# An antibody Fv against a bacterial DUF2922 domain-containing protein

The binder covers a surface of this DUF2922 domain-containing protein made up of a strand edge, one face of a helix and the neighbouring loops. All structures and effects on binding described here come from computational prediction, and none has been measured.

Target sequence: MAITTTLRMSFRNQAGKTVSISLDNPKAGLTSAAVEAAMDLMIAKNIFTTSGGDLVSKYDAKLISTDTTDLYNPPA

Starting Fv: VH: QVQLLESGGGLVQPGRSLRLSCAASGFPLELQSMHWVRQPPGKGLEWVSGSFMFAEKAVYADSVKGRFTISRDSAKNSLHLQMNSLRVEDTALYYCAKFNLKSDDPDIYEKDGVIWGQGTMVTVSS VL: AIRMTQSPSSLSASVGDRVTITCRASQSISNKLNWYQQKPGKAPNLLIYAASTLESGVPSRFSGSGSGTDFTLTISSLQPEDFATYYCQQHYDSPYTFGGGTKVEIK

In silico complex, binder last:
Amino acid sequence: MAITTTLRMSFRNQAGKTVSISLDNPKAGLTSAAVEAAMDLMIAKNIFTTSGGDLVSKYDAKLISTDTTDLYNPPA
Amino acid sequence: QVQLLESGGGLVQPGRSLRLSCAASGFPLELQSMHWVRQPPGKGLEWVSGSFMFAEKAVYADSVKGRFTISRDSAKNSLHLQMNSLRVEDTALYYCAKFNLKSDDPDIYEKDGVIWGQGTMVTVSS
Amino acid sequence: AIRMTQSPSSLSASVGDRVTITCRASQSISNKLNWYQQKPGKAPNLLIYAASTLESGVPSRFSGSGSGTDFTLTISSLQPEDFATYYCQQHYDSPYTFGGGTKVEIK
Repeated sequence: MAITTTLRMSFRNQAGKTVSISLDNPKAGLTSAAVEAAMDLMIAKNIFTTSGGDLVSKYDAKLISTDTTDLYNPPA
Repeated sequence: QVQLLESGGGLVQPGRSLRLSCAASGFPLELQSMHWVRQPPGKGLEWVSGSFMFAEKAVYADSVKGRFTISRDSAKNSLHLQMNSLRVEDTALYYCAKFNLKSDDPDIYEKDGVIWGQGTMVTVSS
Repeated sequence: AIRMTQSPSSLSASVGDRVTITCRASQSISNKLNWYQQKPGKAPNLLIYAASTLESGVPSRFSGSGSGTDFTLTISSLQPEDFATYYCQQHYDSPYTFGGGTKVEIK
């Protein structure tokens, strides 16, 4: 059993398309307020680009946990 | 204009410590993926340590784990590498670098996603 | 950690030659691969990001291709200033590992 956690921050670009940035193994106790503030600052500082233009708004942010259980593995 | 400038290198004896500093200008360091990379004379690039926004812990290469500590100073917009129990094999030019944040989306990239400093030389010799 | 296998480790070529350098990742890294050029005494310079996108100011004789695990840097007509060491680097997952480098020397 292996559990991995990823923080995915999603934004809208100028063309209206949703794009995402991810961070693996985020620290425990990460608050929505801290994540929203960082996303707002990323937009305000205009540090990213996409084929559809710059980021213009936050879309969502998710903590994604994946639990993987091996039921069969191929022979070595 | 975005820049990274390293300092703190020098000649030290094995077993001693050094603290490297990297001053960032032109961008806020706290939002970035910041790293130390070293290059022994005449050899290839070796990733040493990385510090990531929101990450639970910094990440280290096995060769330095337990001896080196990466840290950030948001007030000074600087990155540091505390190097303890130095060995002859730690002799290298040490670069401070900004590399891209991880993304599973091929359409998003950071403006100025990669920045290298000029390096600071660390020589460990008796 | 994702292993990056770069080949060849060195090559000799003449001005005007087409040069191909390969980089293989031990797992898929999508398009999260950078190519760097490094001349002696200098920091590495970014040539290509996102596997195939030229950095601003890089001559068009440089090109990158590949996705997933297999990547190629091509210099279509080698120039005297291209004699250098080239590195690939993945930034898909930490640690952001480098290939072993390819030294391009004049024949």

Numbering is sequential along each chain and follows no antibody scheme. Binder residues are marked HC (heavy chain) or LC (light chain), and unmarked residues belong to the target. Each variant is compared with the parent sequence, meaning the best design up to that point.

## CDR-H2 at the target's loop and helix

HC E56D shortens a glutamate that rests against Lys27 and shares a backbone hydrogen bond with Asn25. Given this mutation, the binder is predicted to bind about as well as before, and the parent sequence is kept. Aspartate makes the same contacts, probably because the charge is conserved and the hydrogen bond does not depend on side-chain length.

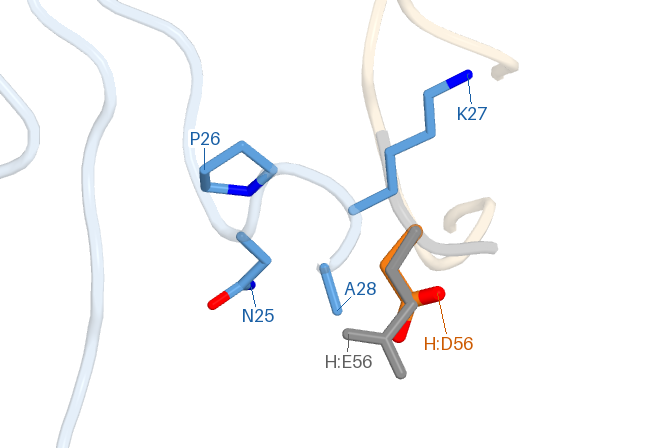
HC E56D beside Asn25 and Lys27, with the old side chain in gray, the new one in orange and target residues in blue. Throughout, dashed lines are the polar contacts of just the one model drawn; a bond that most other predictions lack is treated as absent in the text.

HC F54Y adds a hydroxyl to a ring that sits among Leu7, Leu23, Leu30, Val35 and Ala38, while its backbone bonds to that of Lys27. Predicted binding holds, and the parent sequence is unchanged. Tyrosine loses touch with Leu7 and Val35 but keeps the rest, which suggests that an aromatic ring supplies most of what this hydrophobic pocket needs.

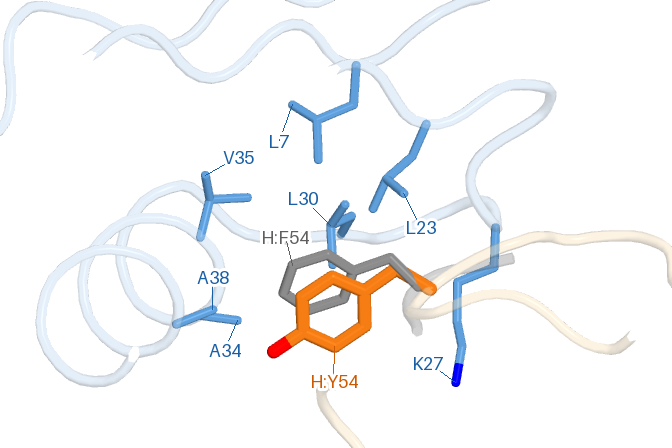
HC F54Y with Leu7, Leu23, Leu30, Val35 and Ala38.

## CDR-H3 around Phe48 and Thr49

The next variant combines HC P28D, at a CDR-H1 proline with no stable target contact, and HC I108L, at an isoleucine lying against Val19, Ile21, Phe48, Thr50 and Leu55. By the model's reckoning it is a stronger binder, and it becomes the parent sequence. HC Asp28 only grazes Lys45, while HC Leu108 keeps the isoleucine's neighbours apart from Leu55. A weak charge attraction or a better-fitting side-chain shape could be responsible, but neither mutation can be credited alone.

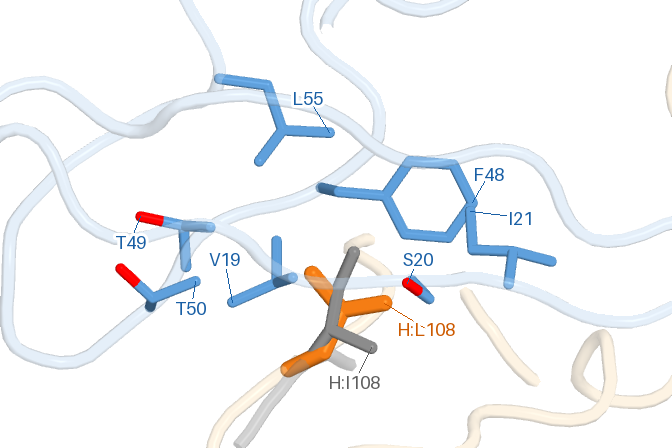
HC I108L with Val19, Ile21, Phe48, Thr50 and Leu55.

HC L108N puts an amide in place of the leucine that touches Val19, Ile21, Phe48 and Thr50. Benchmarked against the parent sequence, it ranks lower for predicted binding and is dropped. Asparagine reaches only Thr50, and the hydrogen bond from HC Asp104 to Ser22 disappears. A polar group is probably a poor partner for this largely hydrophobic patch.

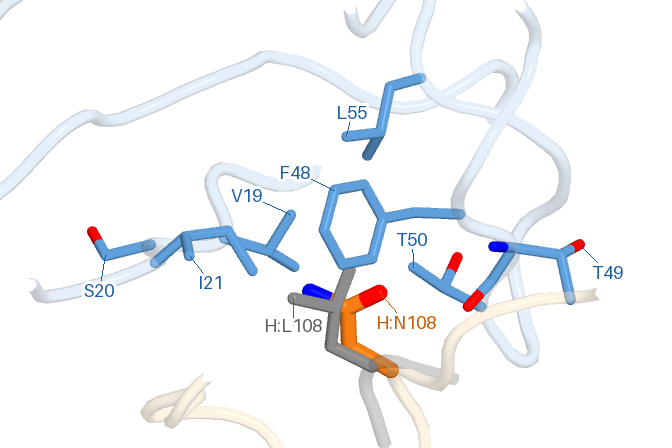
HC L108N with Val19, Ile21, Phe48 and Thr50.

HC Y109R replaces a tyrosine that leans on Thr49 and pairs with it through the backbone. The variant is expected to bind more strongly than the parent sequence, and it takes that role. Arginine keeps only the backbone bond. Elsewhere, HC Leu108 reaches Leu55, HC Leu31 trades Ala38 for Ile47, and HC Asp104 loses its bond to Ser22. With no new salt bridge, the arginine's own contacts do not explain the gain, though a positive charge may suit a loop that carries Asp54.

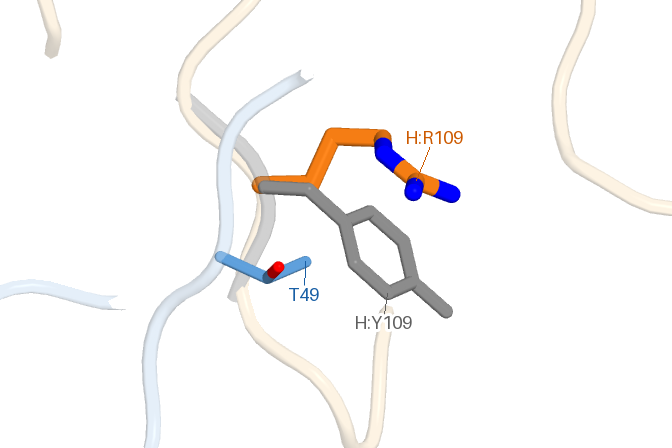
HC Y109R beside Thr49.

HC L108F and HC E110R together enlarge the residue on the Val19, Ile21, Phe48, Thr50 and Leu55 patch and reverse the charge of a glutamate resting on Phe48. The predicted binding call is a loss, so neither is kept. Phenylalanine additionally reaches Phe11 and Ser20, and arginine still touches Phe48, but HC Leu31 leaves Ile47, HC Phe54 leaves Val35 and HC Asp107 leaves Thr50. The larger ring may shift the binder, or the charge reversal may be at fault.

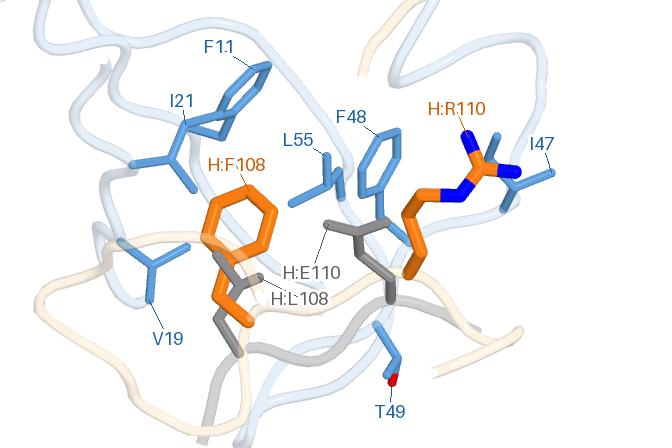
HC L108F and HC E110R with Phe11, Val19, Ile21, Phe48 and Leu55.

HC R109D reverses the charge of a residue whose only target contact is the backbone bond with Thr49. With this mutation the binder is predicted to bind less well, and arginine stays. The bond survives, so the contacts do not account for the difference. Electrostatics is a plausible cause, since aspartate adds negative charge to an already acidic CDR-H3 that binds near Asp54.

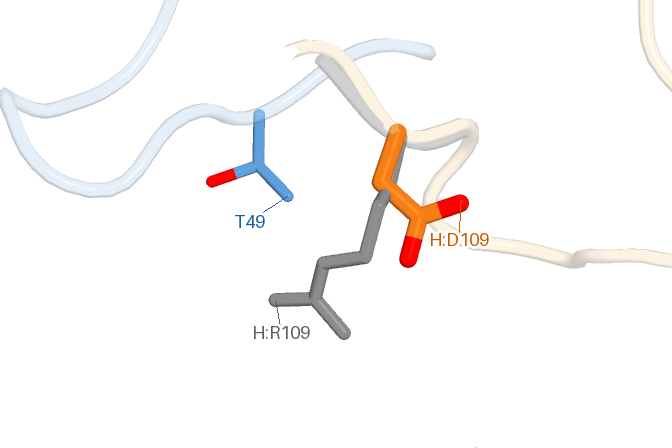
HC R109D beside Thr49.

HC L108I and HC R109K are conservative exchanges of the leucine on the hydrophobic patch and the arginine paired with Thr49. Predicted binding worsens, and the parent sequence stands. Isoleucine touches the same residues as leucine, and lysine keeps the backbone bond while also leaning on Thr49. The contacts offer no explanation, and either mutation could carry the cost. Preserving hydrophobicity and charge is apparently not enough at this pair of positions.

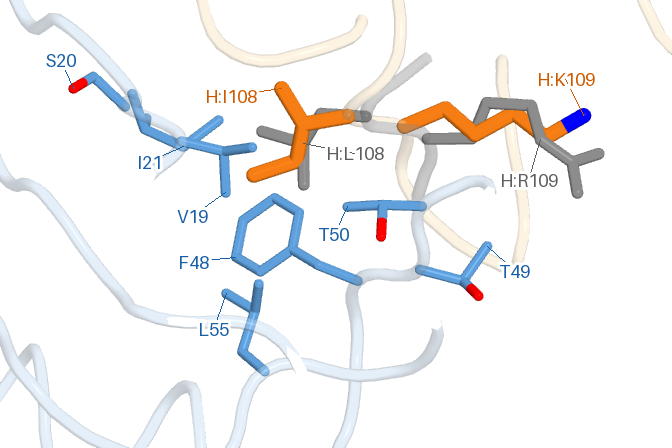
HC L108I and HC R109K with Val19, Ile21, Phe48, Thr49, Thr50 and Leu55.

## The helix face and the Ser51 loop

HC M53I alters a methionine that touches Met42, and the accompanying HC A58P alters a residue with no lasting target contact. The model rates this variant about as good a binder as the parent sequence, which is retained. Isoleucine contacts Leu23 instead of Met42, and the proline stays clear of the target. One hydrophobic contact seems to substitute for another.

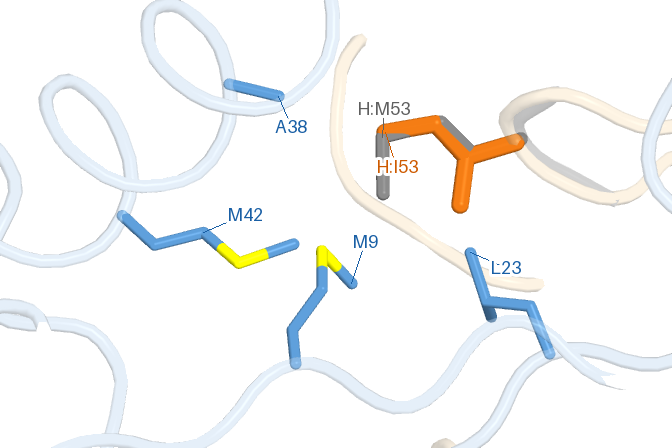
HC M53I with Leu23 and Met42.

HC L31F enlarges a leucine lying on Leu41, Met42 and Ile47. It comes with HC D107N, which neutralizes an aspartate that touches Thr50 and hydrogen-bonds to both the side chain and backbone of Ser51. Against the parent sequence, the pair ranks lower for predicted binding and is set aside. Phenylalanine adds Ala38 and Lys45, but asparagine merely rests on Ser51, and HC Leu108 slips off Phe48 and Leu55. The lost hydrogen bonds may outweigh the extra packing, although the bulkier ring could also disturb the fit.

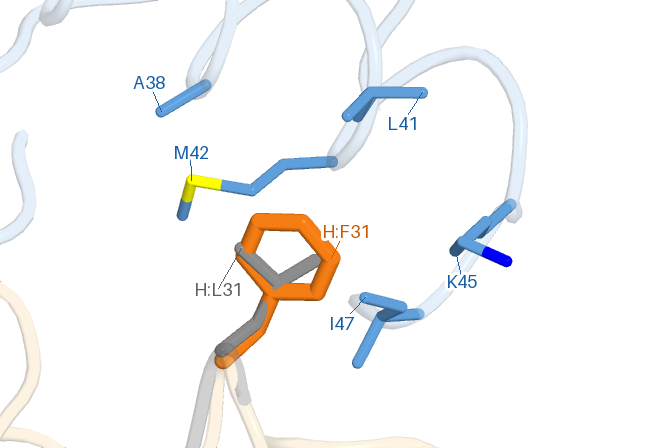
HC L31F with Ala38, Leu41, Met42, Lys45 and Ile47.

## CDR-H3 along the strand edge

HC K102N replaces a lysine that forms a salt bridge with Asp24 and a backbone hydrogen bond with Ser22. The variant is computed to bind less strongly than the parent sequence and is not carried forward. Asparagine preserves the backbone bond but not the salt bridge, the likely source of the loss. The lysine may also offset repulsion between Asp24 and the nearby LC Asp93.

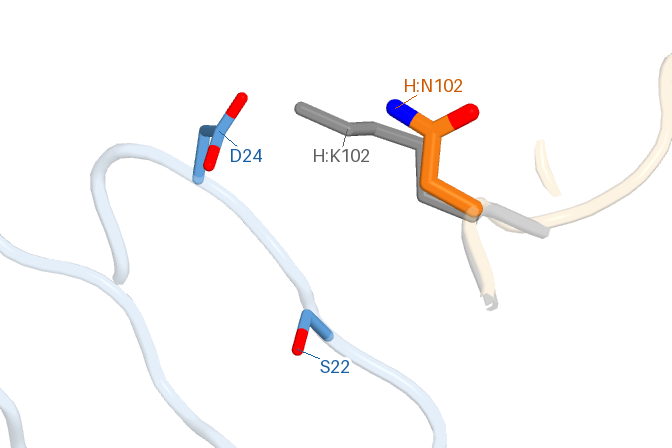
HC K102N with Ser22 and Asp24.

HC S103K lengthens a serine that hydrogen-bonds to the backbone of Ser20. The model's binding call is a gain, and the variant becomes the parent sequence. Lysine gives up that bond and lies against Phe48. Its long aliphatic stem probably helps cover the aromatic ring, and its charge may also temper the acidity of CDR-H3.

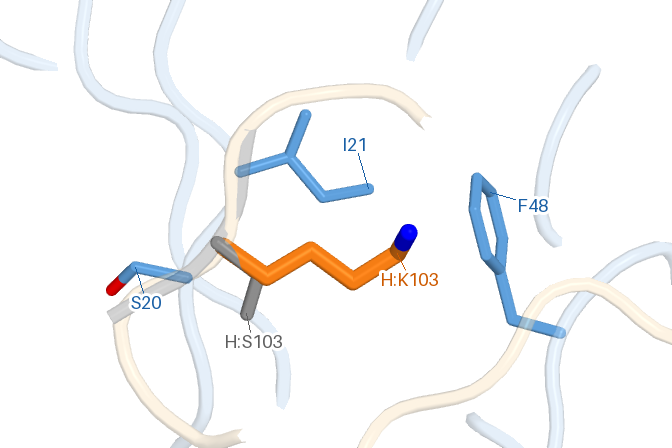
HC S103K with Ser20, Ile21 and Phe48.

## The hydrophobic contacts of CDR-H2 and CDR-H3

HC F54L and HC L108N change two hydrophobic sites at once. The phenylalanine sits among Leu7, Leu23, Leu30, Ala34, Val35 and Ala38, and the leucine among Val19, Ile21, Phe48, Thr50 and Leu55. Given both mutations, the binder is predicted to bind far worse, and the parent sequence is kept. HC Leu54 retains only Leu23 and the backbone bond with Lys27, while HC Asn108 touches only Val19 and Thr50. Much of the packing at both sites is gone, which likely explains the size of the drop.

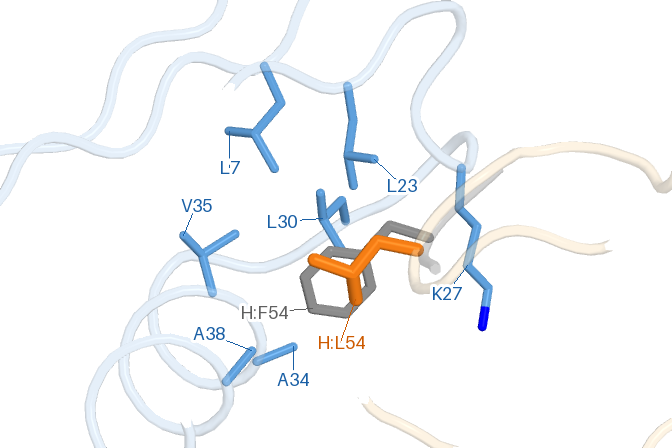
HC F54L with Leu7, Leu23, Lys27, Leu30, Val35 and Ala38.

HC L108N is then made alone in the present parent sequence, removing the same leucine from its patch. Predicted binding worsens sharply, and leucine is retained. Asparagine loses Ile21, Phe48 and Leu55, and HC Lys111 no longer bonds to the backbone of Asn46. This mutation is thus sufficient for a large predicted loss, presumably because it leaves hydrophobic target surface poorly covered.

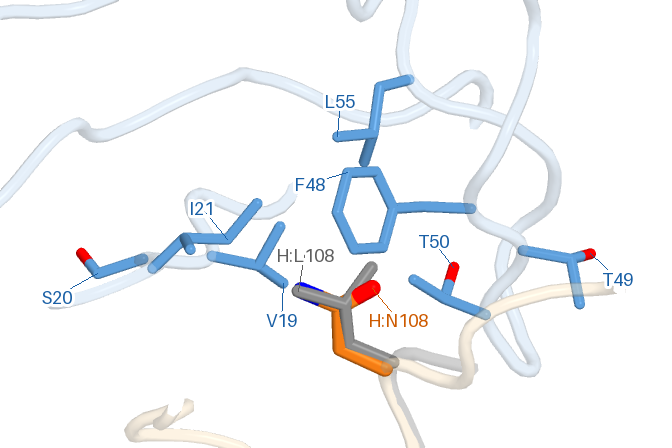
HC L108N with Val19, Ile21, Phe48, Thr50 and Leu55.

HC F54L alone removes the ring from the pocket between Leu7, Leu23, Leu30 and the helix. By the model's reckoning this is a weaker binder, though by a smaller margin than HC L108N, and it is discarded. Leucine keeps Leu23, Ala38 and the Lys27 bond and picks up Met9, but misses Leu7, Leu30, Ala34 and Val35. Since tyrosine is tolerated here, the pocket seems to need the breadth of a ring as well as hydrophobicity.

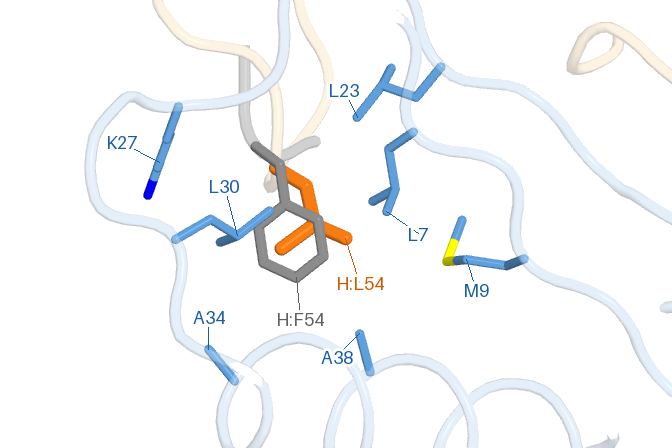
HC F54L with Leu7, Met9, Leu23, Leu30, Ala34 and Ala38.

HC L101I changes a leucine touching Ile21 and Phe48, alongside HC D104T at an aspartate that rests on Ser20 and pairs with its backbone. Compared with the parent sequence, the variant ranks lower for predicted binding and is not adopted. Threonine keeps the Ser20 contacts, but isoleucine loses Phe48, as does HC Lys103, and HC Lys111 loses its bond to the Asn46 backbone. Poorer coverage of Phe48 is a plausible cause, though the two mutations are not separated.

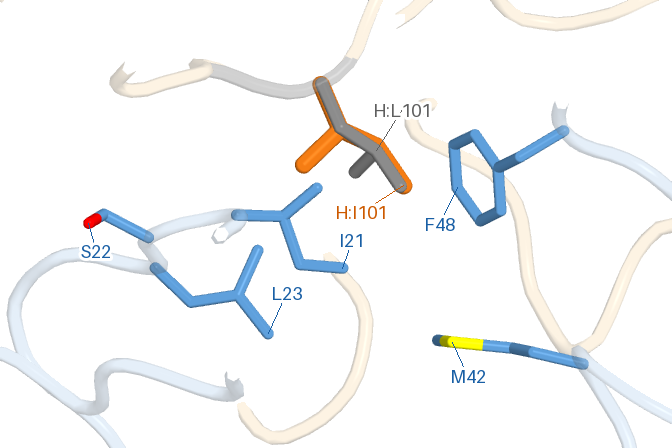
HC L101I with Ile21 and Phe48.

## The complete interface

The best design carries HC P28D, S103K, I108L and Y109R, with the LC unchanged. It is predicted to bind far better than the starting Fv, and its interface is modelled with confidence.

Final Fv: VH: QVQLLESGGGLVQPGRSLRLSCAASGFDLELQSMHWVRQPPGKGLEWVSGSFMFAEKAVYADSVKGRFTISRDSAKNSLHLQMNSLRVEDTALYYCAKFNLKKDDPDLREKDGVIWGQGTMVTVSS VL: AIRMTQSPSSLSASVGDRVTITCRASQSISNKLNWYQQKPGKAPNLLIYAASTLESGVPSRFSGSGSGTDFTLTISSLQPEDFATYYCQQHYDSPYTFGGGTKVEIK

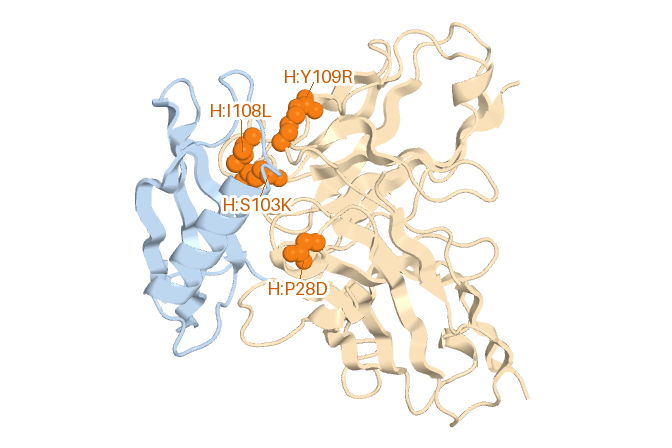
The whole final complex, with the target in pale blue, the binder in pale orange and side chains that differ from the start as orange spheres.

The predictions favor a binder that fills two hydrophobic sites. One is the patch around Val19, Ile21, Phe48 and Leu55, best served by leucine at HC position 108 among the residues tried. The other is the pocket by Leu23, Leu30 and the helix, which takes phenylalanine or tyrosine at HC position 54. HC Leu101 and HC Lys103 add cover for Phe48, and HC Leu31 lies on the helix.

Around these sites, the predictions favor lysine at HC position 102 opposite Asp24 and arginine at HC position 109. The modelled interface also retains HC Asp107 bonded to Ser51, HC Lys111 paired with Asp54, and backbone bonds along the target's strand and loops. HC positions 53, 56 and 58 tolerate the changes tried.

The predictions argue against a polar residue such as asparagine at HC position 108, loss of the ring at 54, loss of the positive charge at 102 and an acid at 109. Extra bulk at HC positions 31 and 108 also calls for caution: it adds contacts, but the paired variants that carry it are predicted to bind less well.